Designing an antibody Fv against a bacterial GIY-YIG domain-containing protein

The binder covers a surface of strands and helices, where exposed aromatic side chains lie among lysines and glutamates. All structures and binding outcomes here are predicted, not measured.

Target: MAYTVYVLKDELKNTYTGYTSDLERRIWEHNNKITRSTRKGKNWKVVYTKEFEIKSEALKYEQFLKSGKGRELLKSWGVV

Starting design: VH: QVQLQETGGGLVQPGGSMKISCVTSGFTFDGVQISWVRQSPGKGLEWVAEIFLAPPIDTTYYAPSVKGRFTVSRDDSQNMVYLQMNNLRAEDTGIYYCAQTIFANLGFQYWGQGTTVTVSS VL: DIVLTQTPLTLPVSPGQRATISCRASQSLLIFSIQRLNWYQQKPGQPPKLLVHAASKLASGVPARFSGSGSGTDFTLTIHPVEPEDFATYYCQQNGRSPQTFGGGTKLEIK

A model of the two together, with the target as the first chain:
Amino acid sequence: MAYTVYVLKDELKNTYTGYTSDLERRIWEHNNKITRSTRKGKNWKVVYTKEFEIKSEALKYEQFLKSGKGRELLKSWGVV
Amino acid sequence: QVQLQETGGGLVQPGGSMKISCVTSGFTFDGVQISWVRQSPGKGLEWVAEIFLAPPIDTTYYAPSVKGRFTVSRDDSQNMVYLQMNNLRAEDTGIYYCAQTIFANLGFQYWGQGTTVTVSS
Amino acid sequence: DIVLTQTPLTLPVSPGQRATISCRASQSLLIFSIQRLNWYQQKPGQPPKLLVHAASKLASGVPARFSGSGSGTDFTLTIHPVEPEDFATYYCQQNGRSPQTFGGGTKLEIK
Repeated sequence: MAYTVYVLKDELKNTYTGYTSDLERRIWEHNNKITRSTRKGKNWKVVYTKEFEIKSEALKYEQFLKSGKGRELLKSWGVV
Repeated sequence: QVQLQETGGGLVQPGGSMKISCVTSGFTFDGVQISWVRQSPGKGLEWVAEIFLAPPIDTTYYAPSVKGRFTVSRDDSQNMVYLQMNNLRAEDTGIYYCAQTIFANLGFQYWGQGTTVTVSS
Repeated sequence: DIVLTQTPLTLPVSPGQRATISCRASQSLLIFSIQRLNWYQQKPGQPPKLLVHAASKLASGVPARFSGSGSGTDFTLTIHPVEPEDFATYYCQQNGRSPQTFGGGTKLEIK
């Protein structure tokens, strides 16, 4: 699997959805305040991952999870 | 309540084809991962294929031993997942389970009872 | 592929005793702070049943006498005390790398 769609949750119950080809580096970046959208969060932890072989499929799923329907689905799974 | 049931197994000759089905109920079909897992005395439990039912597209994955021969598909209107098996070999013999993961980072939470596929001359 | 090696192949125990089953992975299963190792119980004529996910988290409805532990490449399922209904075959499974793979199983037998 070359591409990962992921969801993070910090200790304040904020969530962030993203995609990456290098999740370890990306999580490090989130927790070191390099990424603007997660800079104000604390102790971001992975709560969901899904791996894809094709980049365009990962991007489409990321966009879906950022939608209202995607958020409802994540809630129904108990992820967020 | 989540329920899974496999159908369509039976006897088939080497080189033949067979389609088996997984009837699903008790959950929202979108966002679910359905896997096919087979079991045989010689190879034990073996993950075979999966379909991740993720709008706007489904994503399918296959074990190397079946890639190019097996195809996973779905029918949303009937809550069915299918495994089309072509060019069957003796080593494909086993009990085929469909299994489901609903929550991220979890194992297979729900399993069907299995259907037996026998590939023999 | 990640190879999972279970020991022992057969584990004779008496009810009331502790059973310990080992699973060793050919590569680390620690991926993004989650140990991608699961445990299943299987009785004859039945599908596998999930007992433990993420190495140590009990699945819903699983009795507290089951516990999972370990990290990286070395994992353990412990049953204490063993009850009569626990005699079955136990499998570990990794879901961290494709293809997902299973251990060869450990048969827990009455002594």

Numbering is sequential along each chain. Binder residues are marked VH or VL, and unmarked residues belong to the target.

1. The first candidate changes VH glycine 31 to alanine and VH phenylalanine 103 to tyrosine. The glycine grazes Leu73 and Trp77, and the phenylalanine rests on Trp77. The pair is predicted to enhance affinity and is kept. The alanine packs on Tyr61 and Trp77, while the tyrosine spans Tyr48, Trp77 and Val79, so fuller hydrophobic coverage probably helps.

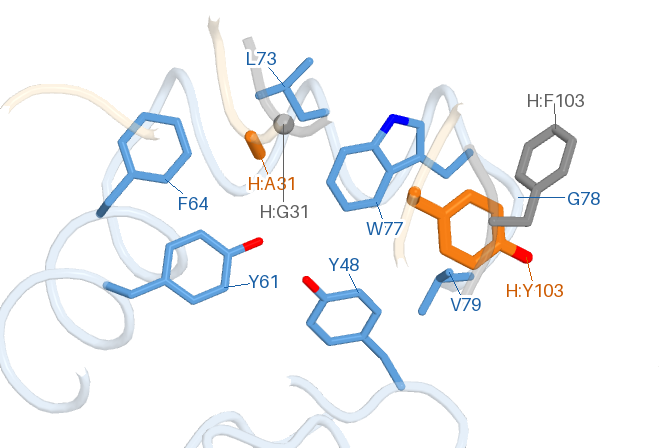
VH Ala31 and Tyr103 near target Tyr48, Tyr61 and Trp77, with old side chains gray, new ones orange and target residues blue. The close-ups each come from a single predicted structure, whose polar contacts are dashed; the discussion ignores those that don't recur across predictions.

2. Next come VH glutamine 33 to tryptophan and VH aspartate 58 to histidine, which replace marginal contacts with Lys50 and Glu57, respectively. Binding is probably far looser than for the best design so far, and both are dropped. No reliable pose emerges, so crowding by the tryptophan is only a guess.

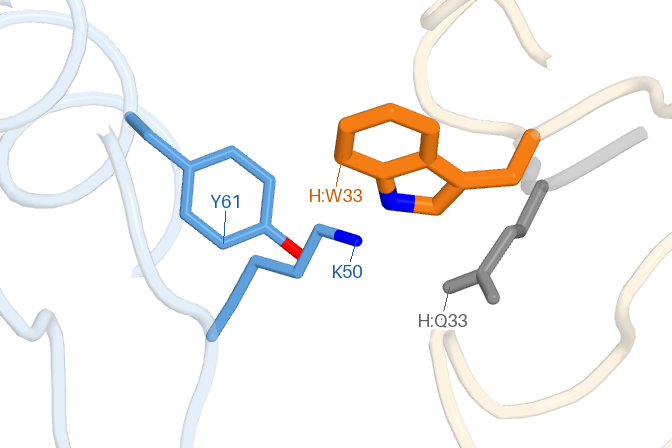
VH glutamine 33 to tryptophan, with target Lys50 and Tyr61.

3. VL phenylalanine 32 to glycine removes a ring lying on Leu23, and VL isoleucine 34 to leucine alters a residue without steady contact. Predicted affinity exceeds that of the best design so far, so both stay. The glycine skims Leu23, Ile27 and Val46, the leucine brushes the Val46 to Thr49 strand, and VH Asn105 gains packing on Tyr48. Such light contacts leave the gain poorly explained.

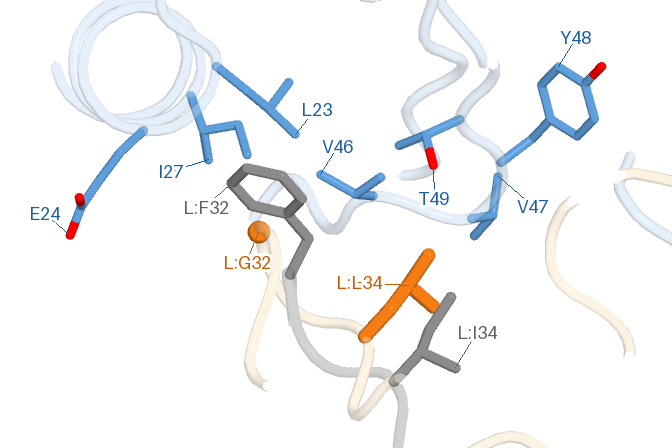
VL Gly32 and Leu34 near target Leu23, Ile27 and Val46 to Thr49.

4. This candidate takes VH aspartate 30 to asparagine and VH proline 56 to glycine. The aspartate forms a salt bridge with Lys69, while the proline has no stable partner. It should bind more tightly, and becomes the best design so far. The asparagine grazes Leu73 and Trp77, and the glycine grazes Lys60. VH Pro55 now packs on Phe64 and VH Ile57 on Phe52, suggesting that a resettled loop outweighs the lost salt bridge.

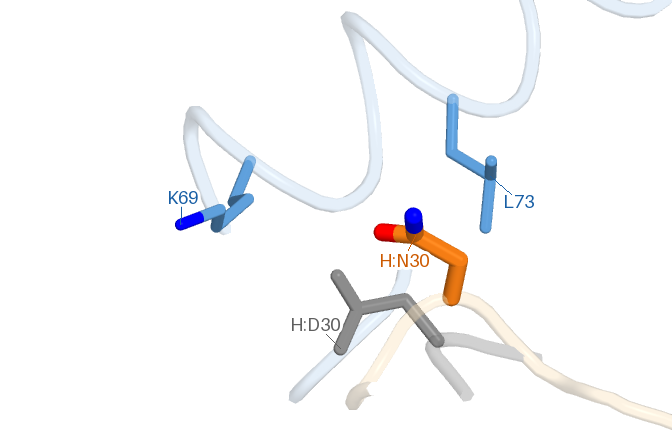
VH aspartate 30 to asparagine, with target Lys69 and Leu73.

5. Here the mutations are VH phenylalanine 52 to tryptophan, VH isoleucine 57 to methionine and VL serine 33 to aspartate. The phenylalanine packs on Lys50, Phe52 and Tyr61, and the isoleucine on Phe52, Lys60 and Tyr61. The serine touches Lys45 and hydrogen-bonds to the Val46 backbone. The set sharply reduces predicted affinity and is discarded. Without a trustworthy pose, no single mutation can be blamed.

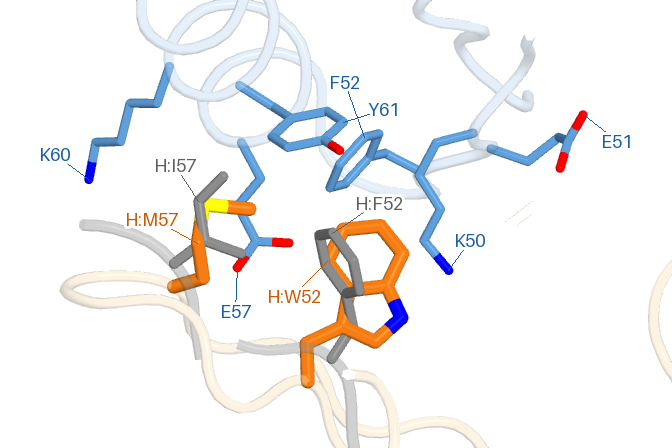
VH Trp52 and Met57 laid onto the earlier design's pose, near target Lys50, Phe52 and Tyr61.

6. VH proline 55 to leucine accompanies VH asparagine 105 to isoleucine. The proline sits on Phe64, and the asparagine packs on Tyr48 and hydrogen-bonds to both the backbone and side chain of Thr49. This candidate is probably much looser and is set aside. Both replacements keep that packing, but isoleucine's side chain cannot hydrogen-bond, a plausible source of the loss.

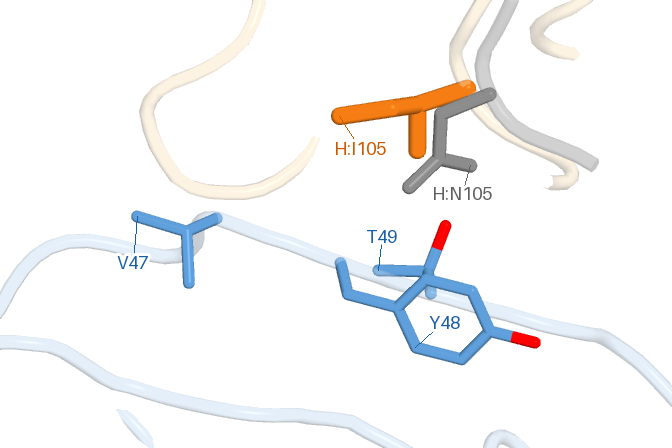
VH asparagine 105 to isoleucine, with target Val47, Tyr48 and Thr49.

7. VH isoleucine 57 to glutamate replaces the packing on Phe52, Lys60 and Tyr61, while VH threonine 59 to tyrosine replaces a hydrogen bond donor to Glu57. Computed affinity trails that of the best design so far, so neither stays. The glutamate forms a salt bridge with Lys60 and the tyrosine packs on Phe52 and Glu57, apparently too little to repay what is lost.

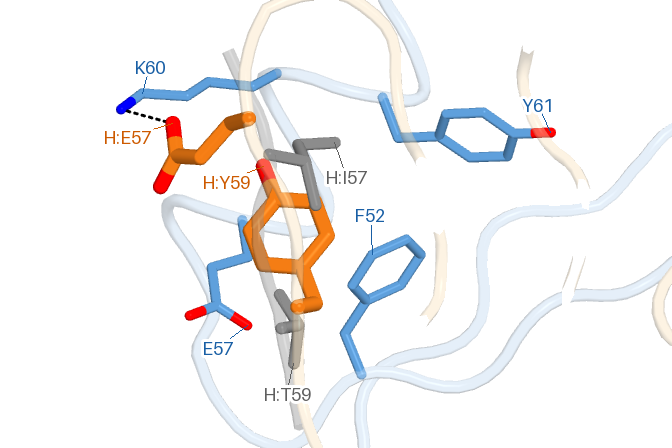
VH Glu57 and Tyr59 with target Phe52, Glu57, Lys60 and Tyr61.

8. VH isoleucine 102 to glutamate comes with VH tyrosine 103 to serine. The isoleucine just reaches Trp77, and the tyrosine covers Tyr48, Trp77 and Val79. The variant should bind about as well as the best design so far, which stands. The serine retains only Trp77, but the glutamate's backbone hydrogen-bonds to that residue, perhaps compensating.

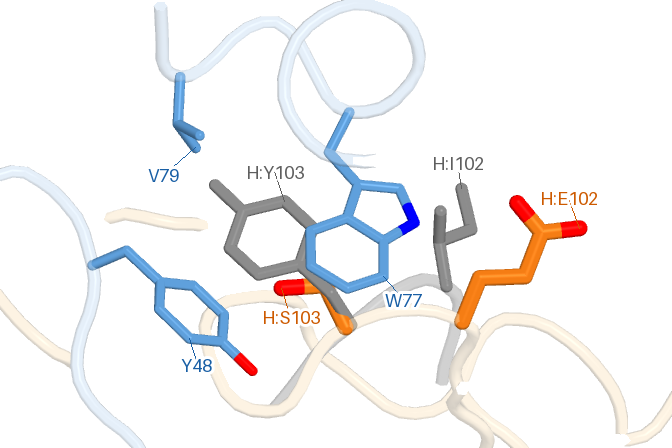
VH Glu102 and Ser103 with target Tyr48, Trp77 and Val79.

9. This candidate combines VH glutamine 33 to glutamate, VH isoleucine 57 to leucine and VL glycine 32 to phenylalanine. The glutamine grazes Lys50, the isoleucine packs on Phe52, Lys60 and Tyr61, and the glycine skims Leu23, Ile27 and Val46. The trio enhances predicted affinity and is carried forward. The glutamate makes a salt bridge with Lys50, the leucine packs on Glu57, Lys60 and Tyr61, and the restored ring covers Leu23, Glu24 and Val46. Charge pairing and packing may both contribute.

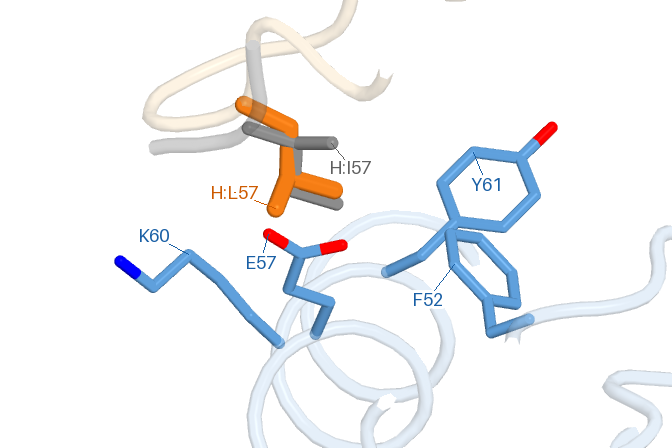
VH isoleucine 57 to leucine, with target Phe52, Glu57, Lys60 and Tyr61.

10. VH alanine 31 to glycine removes a methyl lying against Tyr61 and Trp77, and VL arginine 36 to tyrosine swaps a hydrogen-bonding partner of Thr49. Binding is probably far looser, and the pair is dropped. The glycine makes only glancing contacts, while the tyrosine still bonds to Thr49. Lost packing or an awkward ring could matter, but the contacts hardly explain so large a fall.

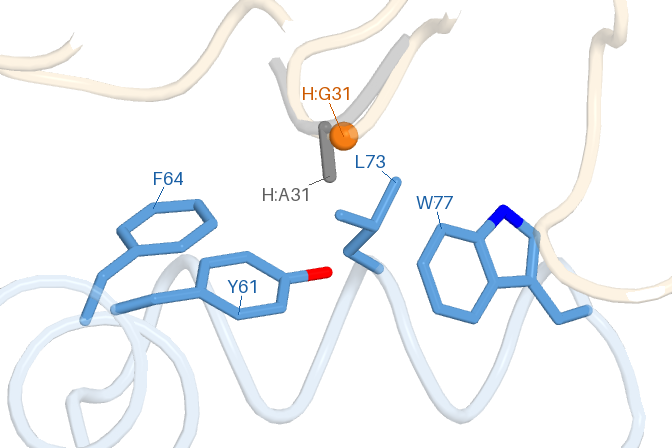
VH alanine 31 to glycine, with target Tyr61, Phe64, Leu73 and Trp77.

11. Next are VH alanine 54 to arginine and VH tyrosine 103 to alanine, at residues packing respectively on Tyr61 and on Tyr48, Trp77 and Val79. Predicted affinity falls far below that of the best design so far, and neither is kept. The new alanine holds only Trp77. The arginine reaches Phe52, Tyr61 and the Glu57 backbone, but VH Pro55, Gly56 and Leu57 each lose a contact, suggesting that its bulk displaces the loop.

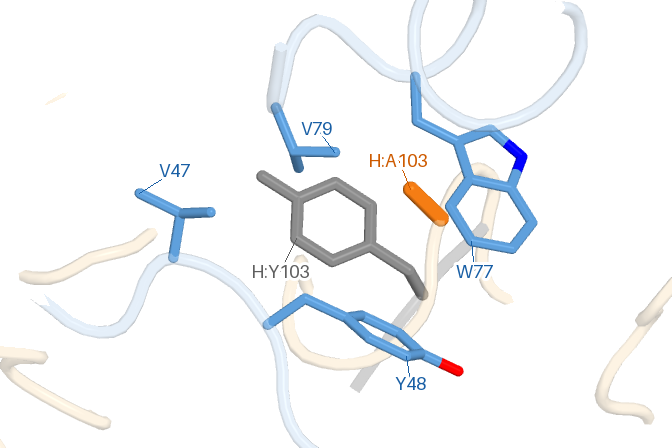
VH tyrosine 103 to alanine, with target Tyr48, Trp77 and Val79.

12. VH alanine 54 to leucine joins VH isoleucine 102 to proline and VH tyrosine 103 to serine. The alanine touches Tyr61, the isoleucine Trp77, and the tyrosine Tyr48, Trp77 and Val79. This variant should bind much less tightly and is discarded. The proline and serine touch only Trp77. The leucine packs on Tyr61 and Phe64, yet the same three loop contacts disappear. Since candidate 8 tolerates that serine, bulk at VH 54 is the recurring suspect.

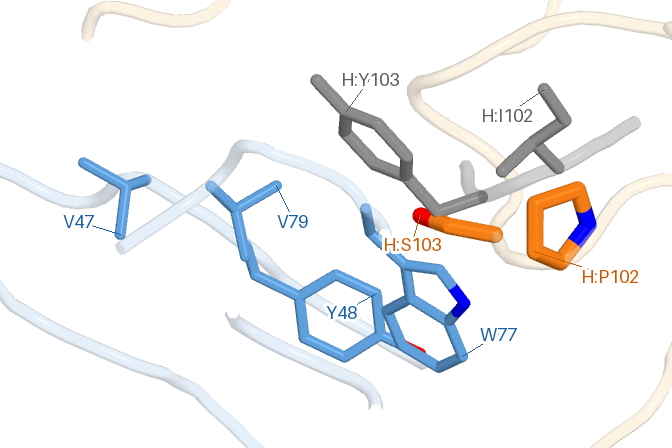
VH Pro102 and Ser103 near target Tyr48, Trp77 and Val79.

13. The mutations here are VH alanine 104 to proline, VH leucine 106 to serine and VL serine 98 to tyrosine. The alanine grazes Tyr48 and Thr49, the leucine has no steady contact, and the serine brushes Met1. Together they are predicted to enhance affinity, and all stay. The proline packs on Trp77 and bonds to Tyr48 through its backbone, the tyrosine packs on Met1 and hydrogen-bonds to Lys50, and VH Ser106 has no steady partner. The added contacts plausibly account for the gain.

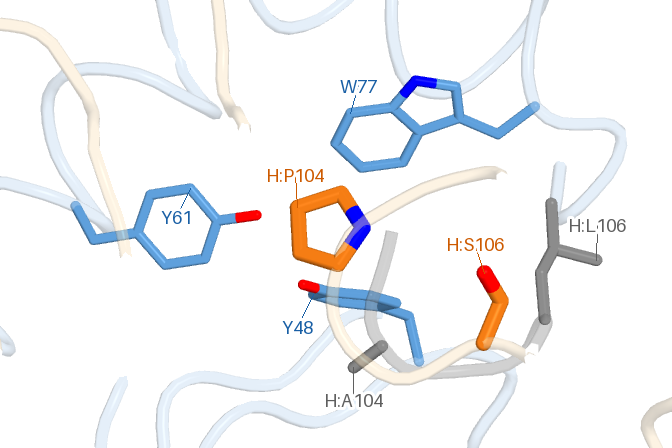
VH alanine 104 to proline and leucine 106 to serine near target Tyr48 and Trp77, with the old binder laid onto the new pose.

14. VH glycine 56 to tryptophan and VH proline 104 to methionine alter residues whose backbones hydrogen-bond to Lys60 and Tyr48, respectively. The proline also touches Trp77. Binding is probably far looser, so both are dropped. The tryptophan hardly reaches Lys60, while the methionine packs on Tyr48, Trp77 and Val79. Both backbone bonds vanish, as does that from VH Asn105 to the Thr49 backbone, suggesting disturbed loop geometry.

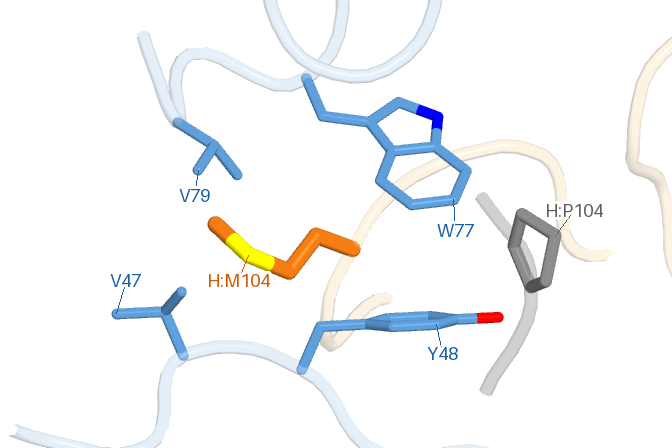
VH proline 104 to methionine near target Tyr48, Trp77 and Val79, with the old binder laid onto the new pose.

15. This candidate takes VH alanine 31 to glycine, VH proline 104 to alanine and VL arginine 36 to leucine. The alanine and proline touch Trp77, the proline also bonds to Tyr48, and the arginine hydrogen-bonds to Thr49. Predicted affinity roughly equals that of the best design so far, which stands. The glycine grazes Tyr61, the leucine grazes Thr49, and the new alanine packs on Tyr48. Packing gained elsewhere may offset the losses. Tolerance of the glycine here shifts suspicion in candidate 10 toward VL Tyr36.

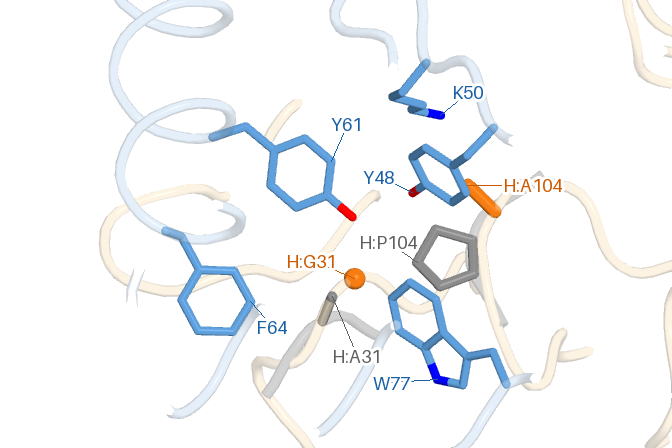
VH Ala104 and Gly31 near target Tyr48, Tyr61 and Trp77.

The best design overall is candidate 13, predicted to bind far more tightly than the start, with a confidently modelled interface.

Final design: VH: QVQLQETGGGLVQPGGSMKISCVTSGFTFNAVEISWVRQSPGKGLEWVAEIFLAPGLDTTYYAPSVKGRFTVSRDDSQNMVYLQMNNLRAEDTGIYYCAQTIYPNSGFQYWGQGTTVTVSS VL: DIVLTQTPLTLPVSPGQRATISCRASQSLLIFSLQRLNWYQQKPGQPPKLLVHAASKLASGVPARFSGSGSGTDFTLTIHPVEPEDFATYYCQQNGRYPQTFGGGTKLEIK

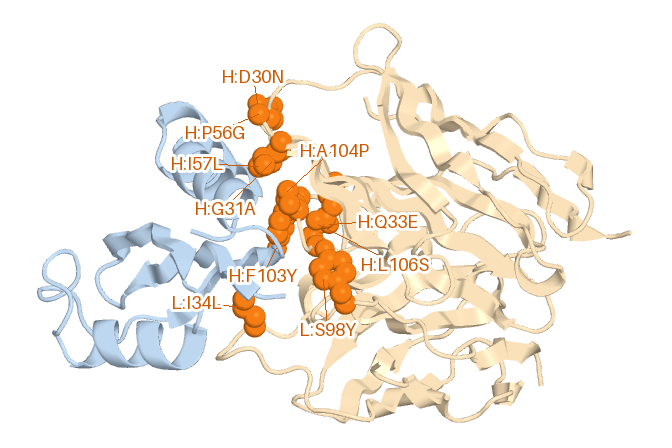
The final complex, with the target pale blue, the binder pale orange and side chains that differ from the start as orange spheres.

The predictions favor surrounding target Lys50 with acids at VH 33 and 50 and a tyrosine at VL 98. They favor nonpolar packing around Phe52, Tyr61 and Phe64 from VH Phe52, Pro55 and Leu57, with VH Thr59 bonding to Glu57. Along the Val46 to Thr49 strand, they favor hydrogen bonds from VH Asn105 and VL Ser33, alongside packing from VL Phe32 and Leu34. VH Ala31, Tyr103 and Pro104 cover Trp77, though each can be replaced in some combinations, as can VL Arg36.

Small residues appear preferable at VH 54 and 56. The combinations to avoid include bulk there, tryptophan at VH 33 or 52, glutamate at VH 57, isoleucine at VH 105 and tyrosine at VL 36. Because every candidate carries several mutations, each of these single-position preferences remains an inference.